The target is a helix-turn-helix domain protein from Flavobacteriaceae.

Target sequence: MKSEIQLSVINIIRELRNDNDLSQAGFADIIGVSYGMIGNIESTKFSHKYTIEQLQKATQFFSFPFERLFMSELEASKNKREVIDLLIERIKIYDR

Starting minibinder sequence: MGKKQIKKLKKIQKSLQGIPKKAKTEEDILDGLIELAAAQHFVATEPPENKKERKEFRKEIRKNLKIIDKLLKVAQKLAKKKKKKKKKKKKK

This is the structural model for those sequences.
């Protein structure tokens, strides 16, 4: 079962893929996974998830800031120290 | 599953500890911190269900937060050094 954040991340990557007119197979080549893997990840039928490394490759390819997977465009546009402070606060929520 | 999540935090920890070896500017440190803090946030959303593993998981999260704070201080020192150099250059 995929978490809410996993589903959100998968949807963001799918939209980036579609916006760039990439097939699932074409995108699989780019991030170095098997041709069926993207379909499995994007499907609600399977529990397949992106690894952090795969997300890093994907966001790098799309020139999409990695932190934007986890925050809004407005939040990510703040200065770098403020972005880091926001991420620290979010990490601390799970520490409770 | 919980051992995998702890292993991910330890991998992030190793990457955080590597930043001072490669970073030359404040910006280098902050860029690395943004990526690794975002990765840690992502891992933190899926804590282990086992109580023992969750306790260790939280311990590793706290360790990484301390390293991030330390690196923010290093970045601040580099920023101060750059400001002094810029101020000196303007006078000349």
């Amino acid at each position: 079962m995929k978490s809410e954040i996993q589903l959100s991340v998968i949807n963001i990557i799918r939209e980036l893929r579609n916006d760039n007119d990439l097939s699932q197979a074409g995108f699989a080549d780019i991030i170095g996974v098997s041709y069926g893997m993207i379909g499995n990840i994007e499907s609600t039928k399977f529990s397949h998830k992106y690894t952090i490394e795969q997300l890093q490759k994907a966001t790098q390819f799309f020139s999409f800031p990695f932190e934007r997977l986890f925050m809004s465009e407005l939040e990510a546009s703040k200065n770098k120290r403020e972005v880091i402070d926001l991420l620290i606060e979010r990490i601390k929520i799970y520490d409770r | 599953m919980g051992k995998k999540q702890i292993k991910k935090l330890k991998k992030i920890q190793k990457s955080l500890q590597g930043i001072p070896k490669k970073a030359k500017t404040e910006e280098d440190i902050l860029d690395g911190l943004i990526e690794l803090a975002a990765a840690q946030h992502f891992v933190a959303t899926e804590p282990p269900e086992n109580k023992k593993e969750r306790k260790e998981f939280r311990k590793e999260i706290r360790k990484n937060l301390k390293i991030i704070d330390k690196l923010l201080k290093v970045a601040q020192k580099l920023a101060k050094k750059k400001k002094k150099k810029k101020k000196k250059k303007k006078k000349k």

Every structure and binding outcome described here is a computational prediction, not a measurement.

## Mutant 1: positions 38 and 46

Serine in place of the binder's Ala38, with aspartate in place of Glu46, is predicted to be neutral. Ser38 still touches target Phe66 and Phe70 but leaves Glu67 and Leu87. The shorter Asp46 keeps the salt bridge to target Lys49 and loses a hydrogen bond to Ser3. The starting design remains the incumbent, the best so far.

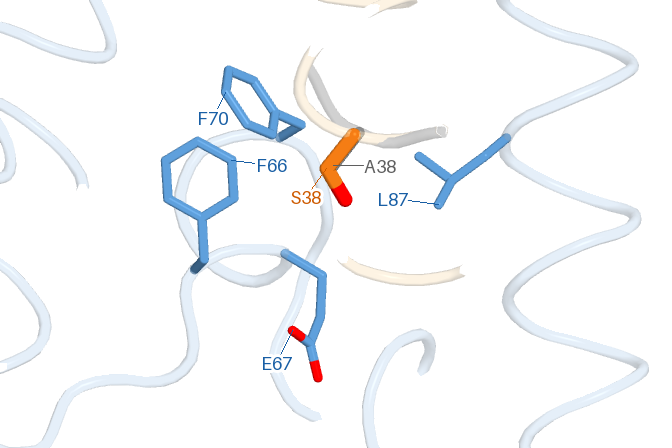
Serine in place of Ala38 near Phe66, Glu67, Phe70 and Leu87, with the old side chain gray, the new one orange and target residues blue. The close-ups each come from a single predicted structure, whose polar contacts are dashed; the description keeps to bonds found in a majority of the models.

## Mutant 2: positions 34 and 45

With threonine in place of Ile34 and serine in place of Thr45, the mutant ranks far worse. In the incumbent's second helix, Ile34 nestles among target Glu67, Lys80, Val83 and Ile84, while Thr45 meets Ile5 and Tyr94. Both mutations remove nonpolar surface, a plausible cost, but the mutant cannot be placed reliably on the target.

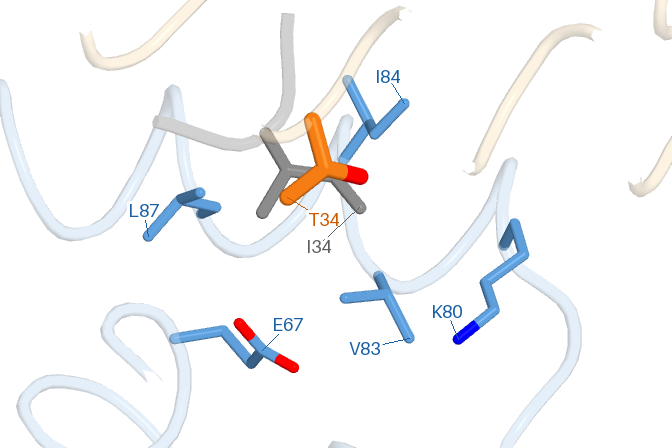
Threonine in place of Ile34, with target Glu67, Lys80, Val83 and Ile84.

## Mutant 3: positions 38 and 46

Tyrosine in place of Ala38 and asparagine in place of Glu46 make the modelled interaction much weaker. Tyr38 reaches target Val83 but loses Phe70, and uncharged Asn46 only grazes Lys49. The distant salt bridge from binder Lys11 to target Glu53 also disappears, suggesting that a ring too large for its site shifts the binder.

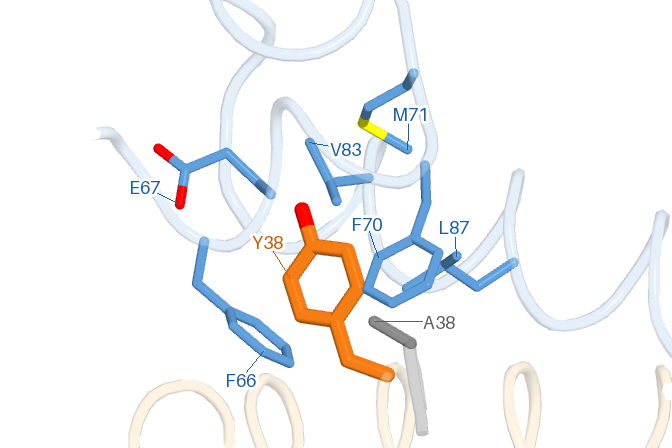
Tyrosine in place of Ala38, with target Phe66, Glu67, Phe70, Val83 and Leu87.

## Mutant 4: positions 41 and 42

Leucine in place of His41, together with tyrosine in place of Phe42, outperforms the incumbent in silico. Leu41 retains histidine's contacts with target Arg90, Ile91 and Tyr94 and adds Phe70, a natural partner for a nonpolar side chain. Tyr42 leaves target Ile5 but stays against Ile52, Leu55 and Phe70, and gains a hydrogen bond to the backbone of Tyr50. Either mutation could account for the gain, and both are carried forward.

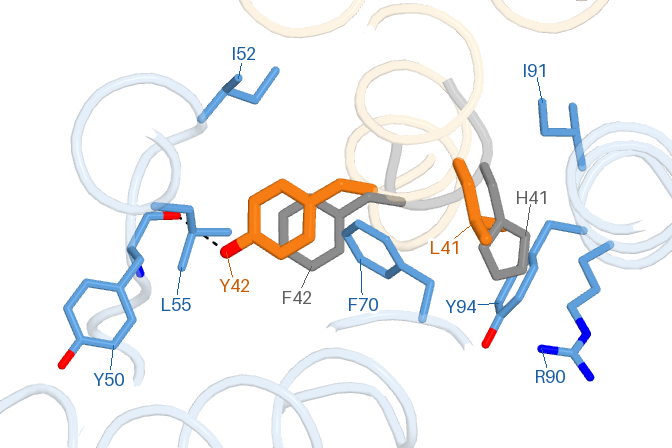
Leucine in place of His41 and tyrosine in place of Phe42, with target Tyr50, Ile52, Phe70, Ile91 and Tyr94.

## Mutant 5: positions 27 and 34

Predicted affinity is much lower with tyrosine in place of both Glu27 and Ile34. Tyr27 gives up the salt bridge to target Lys80 and finds no lasting partner. Tyr34 keeps target Lys80 and Val83 but loses Glu67 and Ile84, so a flat ring seems to fit less well than branched isoleucine.

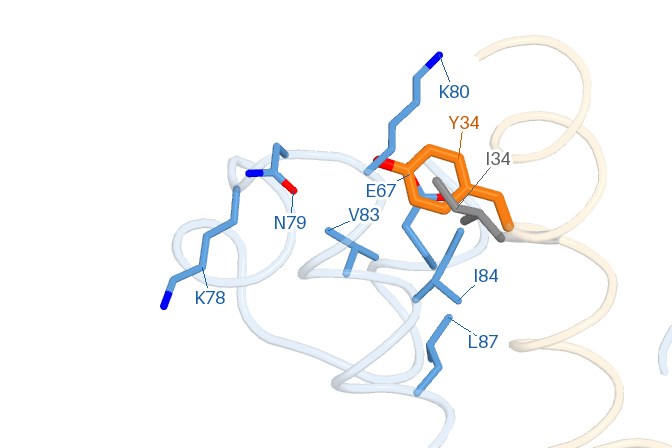
Tyrosine in place of Ile34, with target Glu67, Lys80, Val83 and Ile84.

## Mutant 6: positions 27 and 41

Tryptophan in place of Glu27 and glutamate in place of Leu41 are predicted to be strongly deleterious together. No dependable binding geometry emerges, so any explanation rests on the old contacts. One mutation removes a charge partner of target Lys80, and the other would put a carboxylate against target Phe70 and Ile91, where shedding water is probably costly.

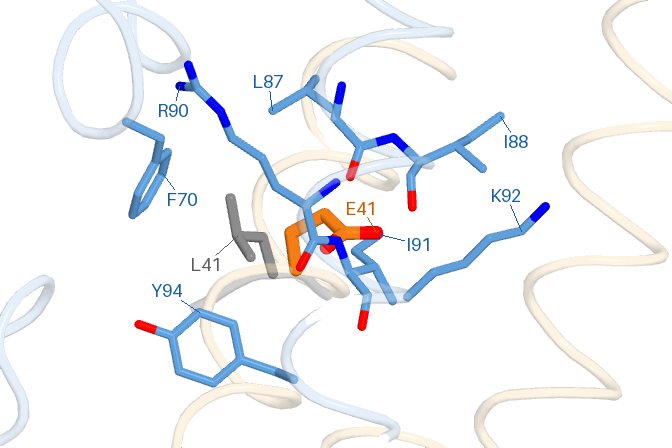
Glutamate in place of Leu41, laid onto the earlier design's pose, near target Phe70, Arg90, Ile91 and Tyr94.

## Mutant 7: positions 38 and 45

Serine in place of both Ala38 and Thr45 ranks better and gives a new incumbent. Ser38 stays against target Phe66 and Phe70 while losing Leu87; Ser45 keeps Ile5 and Tyr94 but drops a hydrogen bond to Gln6. Binder Ala44 and Arg62 regain packing with target Tyr94 and Asp95, respectively. These small shifts do not clearly explain the gain. Since Ser45 is tolerated here, Thr34 becomes the likelier cause of mutant 2's decline.

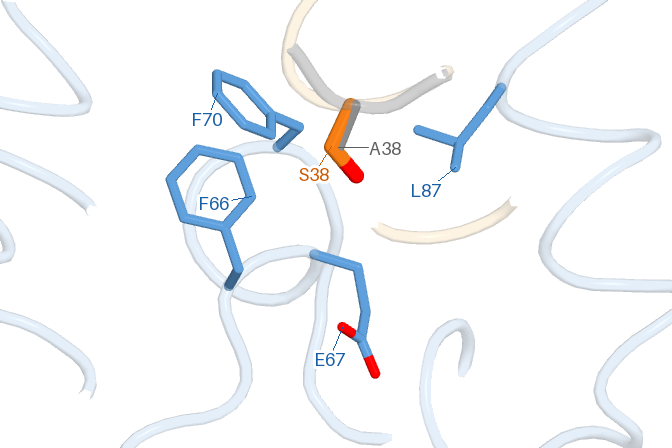
Serine in place of Ala38, with target Phe66, Glu67, Phe70 and Leu87.

## Mutant 8: positions 39 and 42

The mutant with leucine in place of Ala39 and glutamate in place of Tyr42 underperforms badly in silico. Leu39 adds target Phe66 to its contact with Ile52. Glu42, however, keeps only Phe70, abandoning target Val9, Ile52 and Leu55 and the hydrogen bonds to Gln6 and Tyr50. Exchanging a ring for a charge in this largely hydrophobic pocket is the likelier problem.

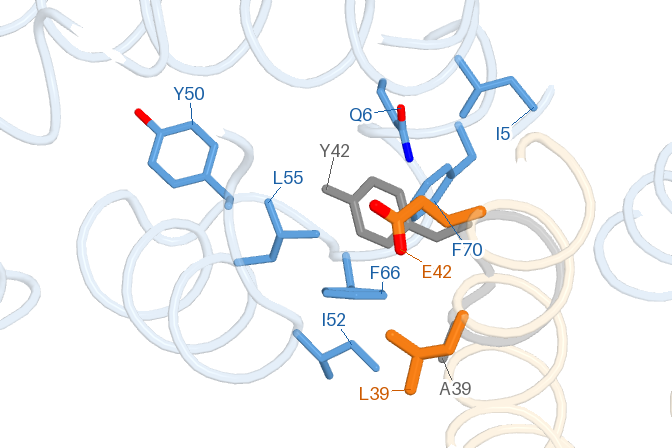
Leucine in place of Ala39 and glutamate in place of Tyr42, with target Tyr50, Ile52, Leu55, Phe66 and Phe70.

## Mutant 9: positions 69 and 72

Asparagine in place of Asp69 and tryptophan in place of Leu72 weaken the modelled interaction. Both lie in the binder's third helix. Position 69 only brushes target Ile88 before and after, and Trp72 meets the same Arg81 and Ile84 as leucine. The larger ring gains no new partner, but the contacts do not explain the loss.

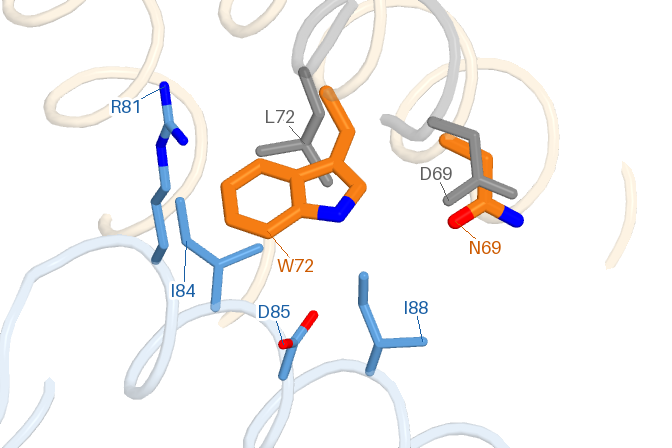
Asparagine in place of Asp69 and tryptophan in place of Leu72, with target Arg81, Ile84 and Ile88.

## Mutant 10: positions 34 and 58

Lysine in place of Ile34, with tyrosine in place of Arg58, ranks far worse. The prediction settles on no trustworthy complex. Arg58 only skims target Tyr94, Asp95 and Arg96, so suspicion falls on Lys34, which would bring a positive charge beside target Lys80 and the nonpolar Val83 and Ile84.

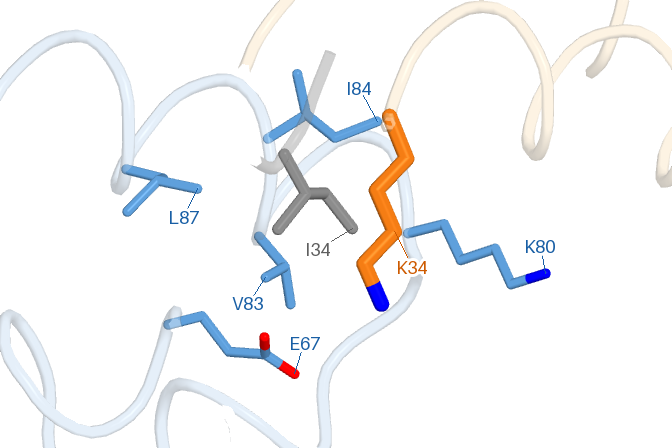
Lysine in place of Ile34, with target Glu67, Lys80, Val83 and Ile84.

## Mutant 11: positions 35 and 69

Arginine in place of Glu35 and asparagine in place of Asp69 leave predicted affinity about the same, and the incumbent stays. Arg35 loses the hydrogen bond to target Gln56 and scarcely reaches Phe66, so that bond appears dispensable. Asn69 again just brushes target Ile88, and its tolerance here points toward Trp72 as the liability in mutant 9.

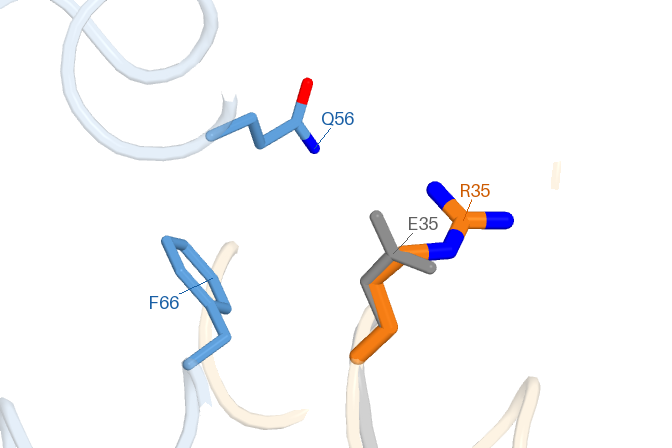
Arginine in place of Glu35, with target Gln56 and Phe66.

## Mutant 12: positions 46 and 61

Arginine in place of Glu46, plus serine in place of Ile61, is predicted to be neutral and is not kept. In the binder's loop, Arg46 loses a hydrogen bond to target Gln6 and turns the salt bridge with Lys49 into a meeting of like charges. New hydrogen bonds from binder Ser61 and Arg58 to target Asp95 may compensate, or the loop's charge may matter little.

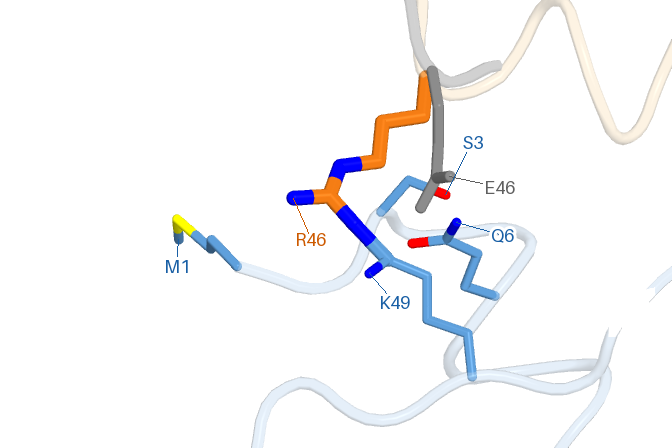
Arginine in place of Glu46, with target Ser3, Gln6 and Lys49.

## Mutant 13: positions 27 and 33

With aspartate in place of Glu27 and isoleucine in place of Leu33, the mutant ranks level with the incumbent, which stays. Asp27 preserves the salt bridge to target Lys80, and Ile33 still rests on Ile84. Both positions seem to accept a change of shape when the chemistry is conserved.

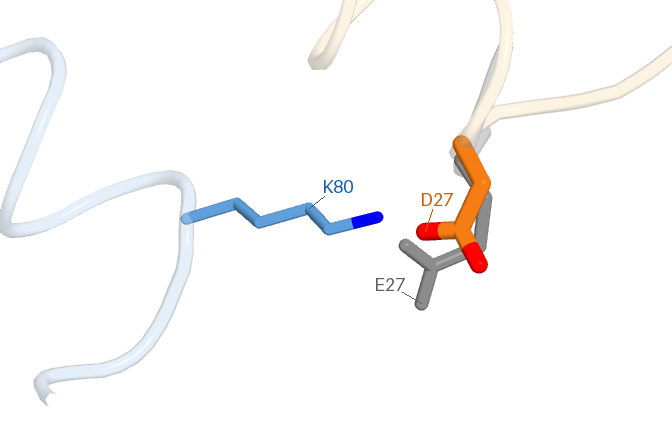
Aspartate in place of Glu27, with target Lys80.

## Mutant 14: positions 31 and 41

The modelled interaction gets much weaker with lysine in place of Asp31 and methionine in place of Leu41. The mutant's position on the target is uncertain. Asp31 pairs with target Lys80 in the incumbent, so reversing its charge could create repulsion. Methionine is nonpolar but more flexible than leucine, and may fit less well among target Ile5, Phe70, Ile91 and Tyr94. The two effects cannot be separated.

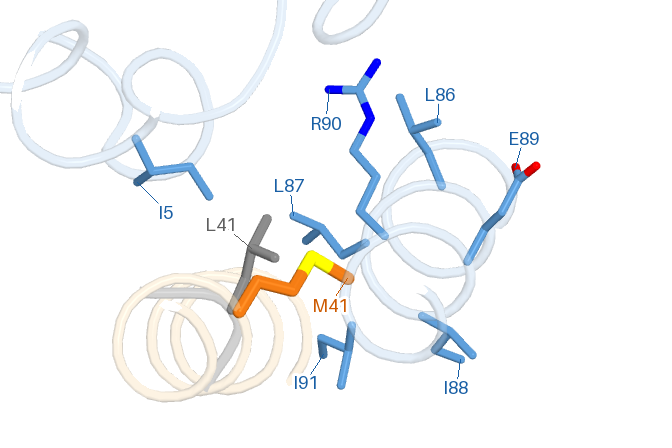
Methionine in place of Leu41, laid onto the earlier design's pose, near target Ile5, Leu87, Arg90 and Ile91.

## Mutant 15: positions 44 and 68

Valine in place of Ala44 and phenylalanine in place of Ile68 make no appreciable difference in silico and are not kept. Val44 adds target Ile91 to its contact with Tyr94. Phe68 lies on target Ile88 as isoleucine does, while binder Leu65 loses touch with that residue. The extra bulk may simply redistribute the packing.

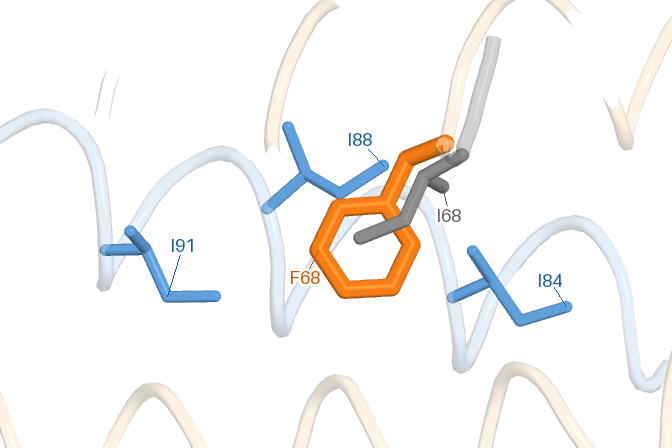
Phenylalanine in place of Ile68, with target Ile84, Ile88 and Ile91.

## Mutant 16: positions 35 and 46

Predicted affinity is higher with phenylalanine in place of Glu35 and aspartate in place of Glu46. Phe35 trades the hydrogen bond to target Gln56 for packing against Ile52, Gln56 and Phe66. Asp46 keeps its hydrogen bond to target Gln6 but leaves Lys49, and binder Ser45 gains one to target Ser3. Covering more hydrophobic surface is a plausible source of the gain, though neither mutation is tested alone. Both enter the incumbent.

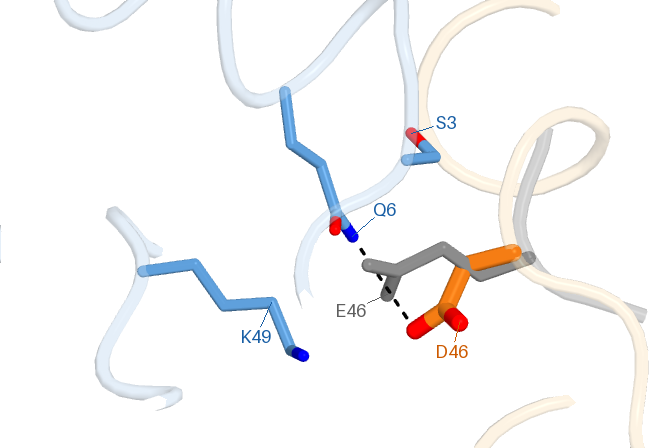
Aspartate in place of Glu46, with target Ser3, Gln6 and Lys49.

## Mutant 17: positions 27 and 45

Lysine in place of Glu27 and leucine in place of Ser45 underperform the incumbent in silico. Lys27 faces target Lys80 with a like charge where there was a salt bridge. Leu45 adds contact with target Gln6 but cannot hydrogen-bond to Ser3. Its bulk may also displace its neighbors, since binder Leu41 loses target Ile5 and Tyr42 loses Gln6 and Val9.

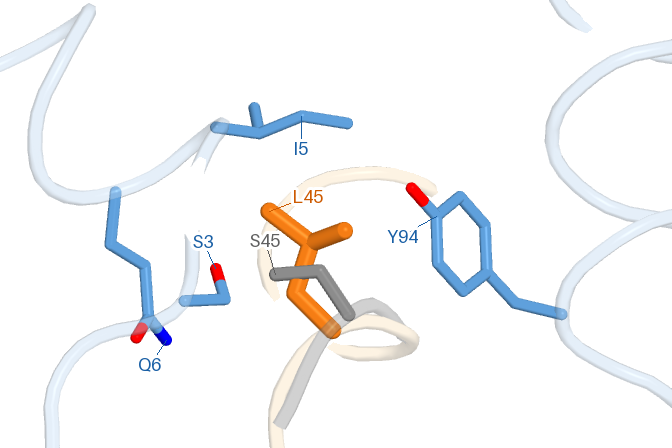
Leucine in place of Ser45, with target Ser3, Ile5, Gln6 and Tyr94.

## Mutant 18: positions 11 and 58

Glutamate in place of Lys11, with lysine in place of Arg58, is predicted to be neutral and is not adopted. Glu11, in the first helix, loses the salt bridge to target Glu53. Lys58 sits near the like-charged target Arg96, which arginine only grazes. Neither position appears to contribute much.

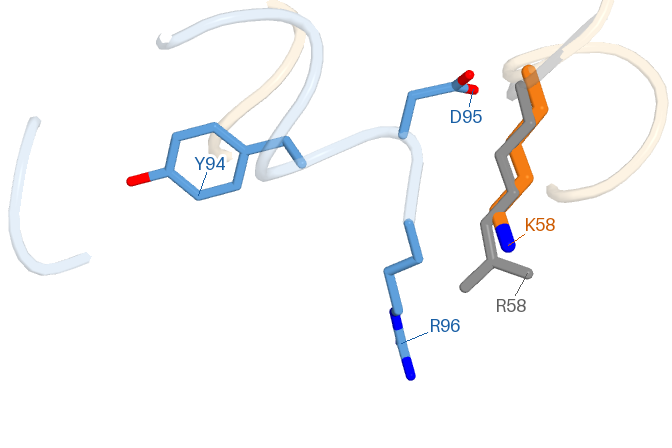
Lysine in place of Arg58, with target Tyr94, Asp95 and Arg96.

## What the predictions favor

The best design overall is mutant 16, which carries Phe35, Ser38, Leu41, Tyr42, Ser45 and Asp46. It ranks far better than the start, and its interface is predicted with confidence.

Final minibinder sequence: MGKKQIKKLKKIQKSLQGIPKKAKTEEDILDGLIFLASAQLYVASDPPENKKERKEFRKEIRKNLKIIDKLLKVAQKLAKKKKKKKKKKKKK

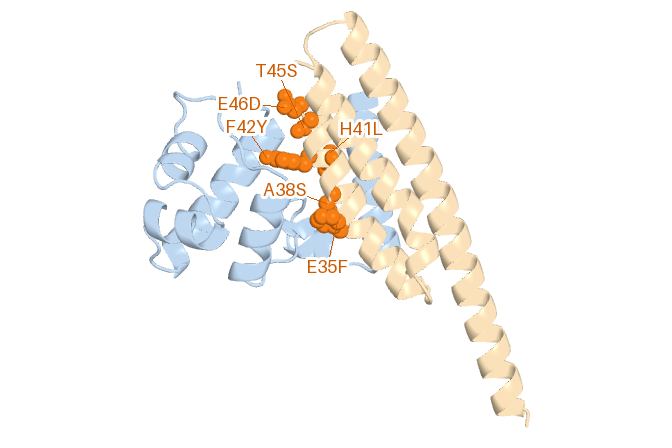
The whole final complex, with the target pale blue, the binder pale orange and side chains that differ from the start as orange spheres.

The binder's second helix carries most of the interface. The predictions favor isoleucine at 34 against target Val83 and Ile84, phenylalanine at 35 over Ile52 and Phe66, and leucine at 41 beside Phe70 and Ile91. At 42 they favor tyrosine, which fills a hydrophobic pocket and bonds to the backbone of target Tyr50. Binder positions 38 and 45 suit small side chains such as serine, and 27 and 31 suit acids facing target Lys80. From the third helix, Leu65, Ile68 and Leu72 supply nonpolar cover for target Ile84, Ile88 and Ile91, while Arg62 pairs with Asp95.

Because the mutations come in pairs, the cautions are inferences. The predictions argue against replacing binder Ile34, placing charges at 41 or 42, adding bulk at 38, 45 or 72, and setting positive residues opposite target Lys80. The salt bridges to target Lys49 and Glu53 appear far more negotiable than the hydrophobic packing.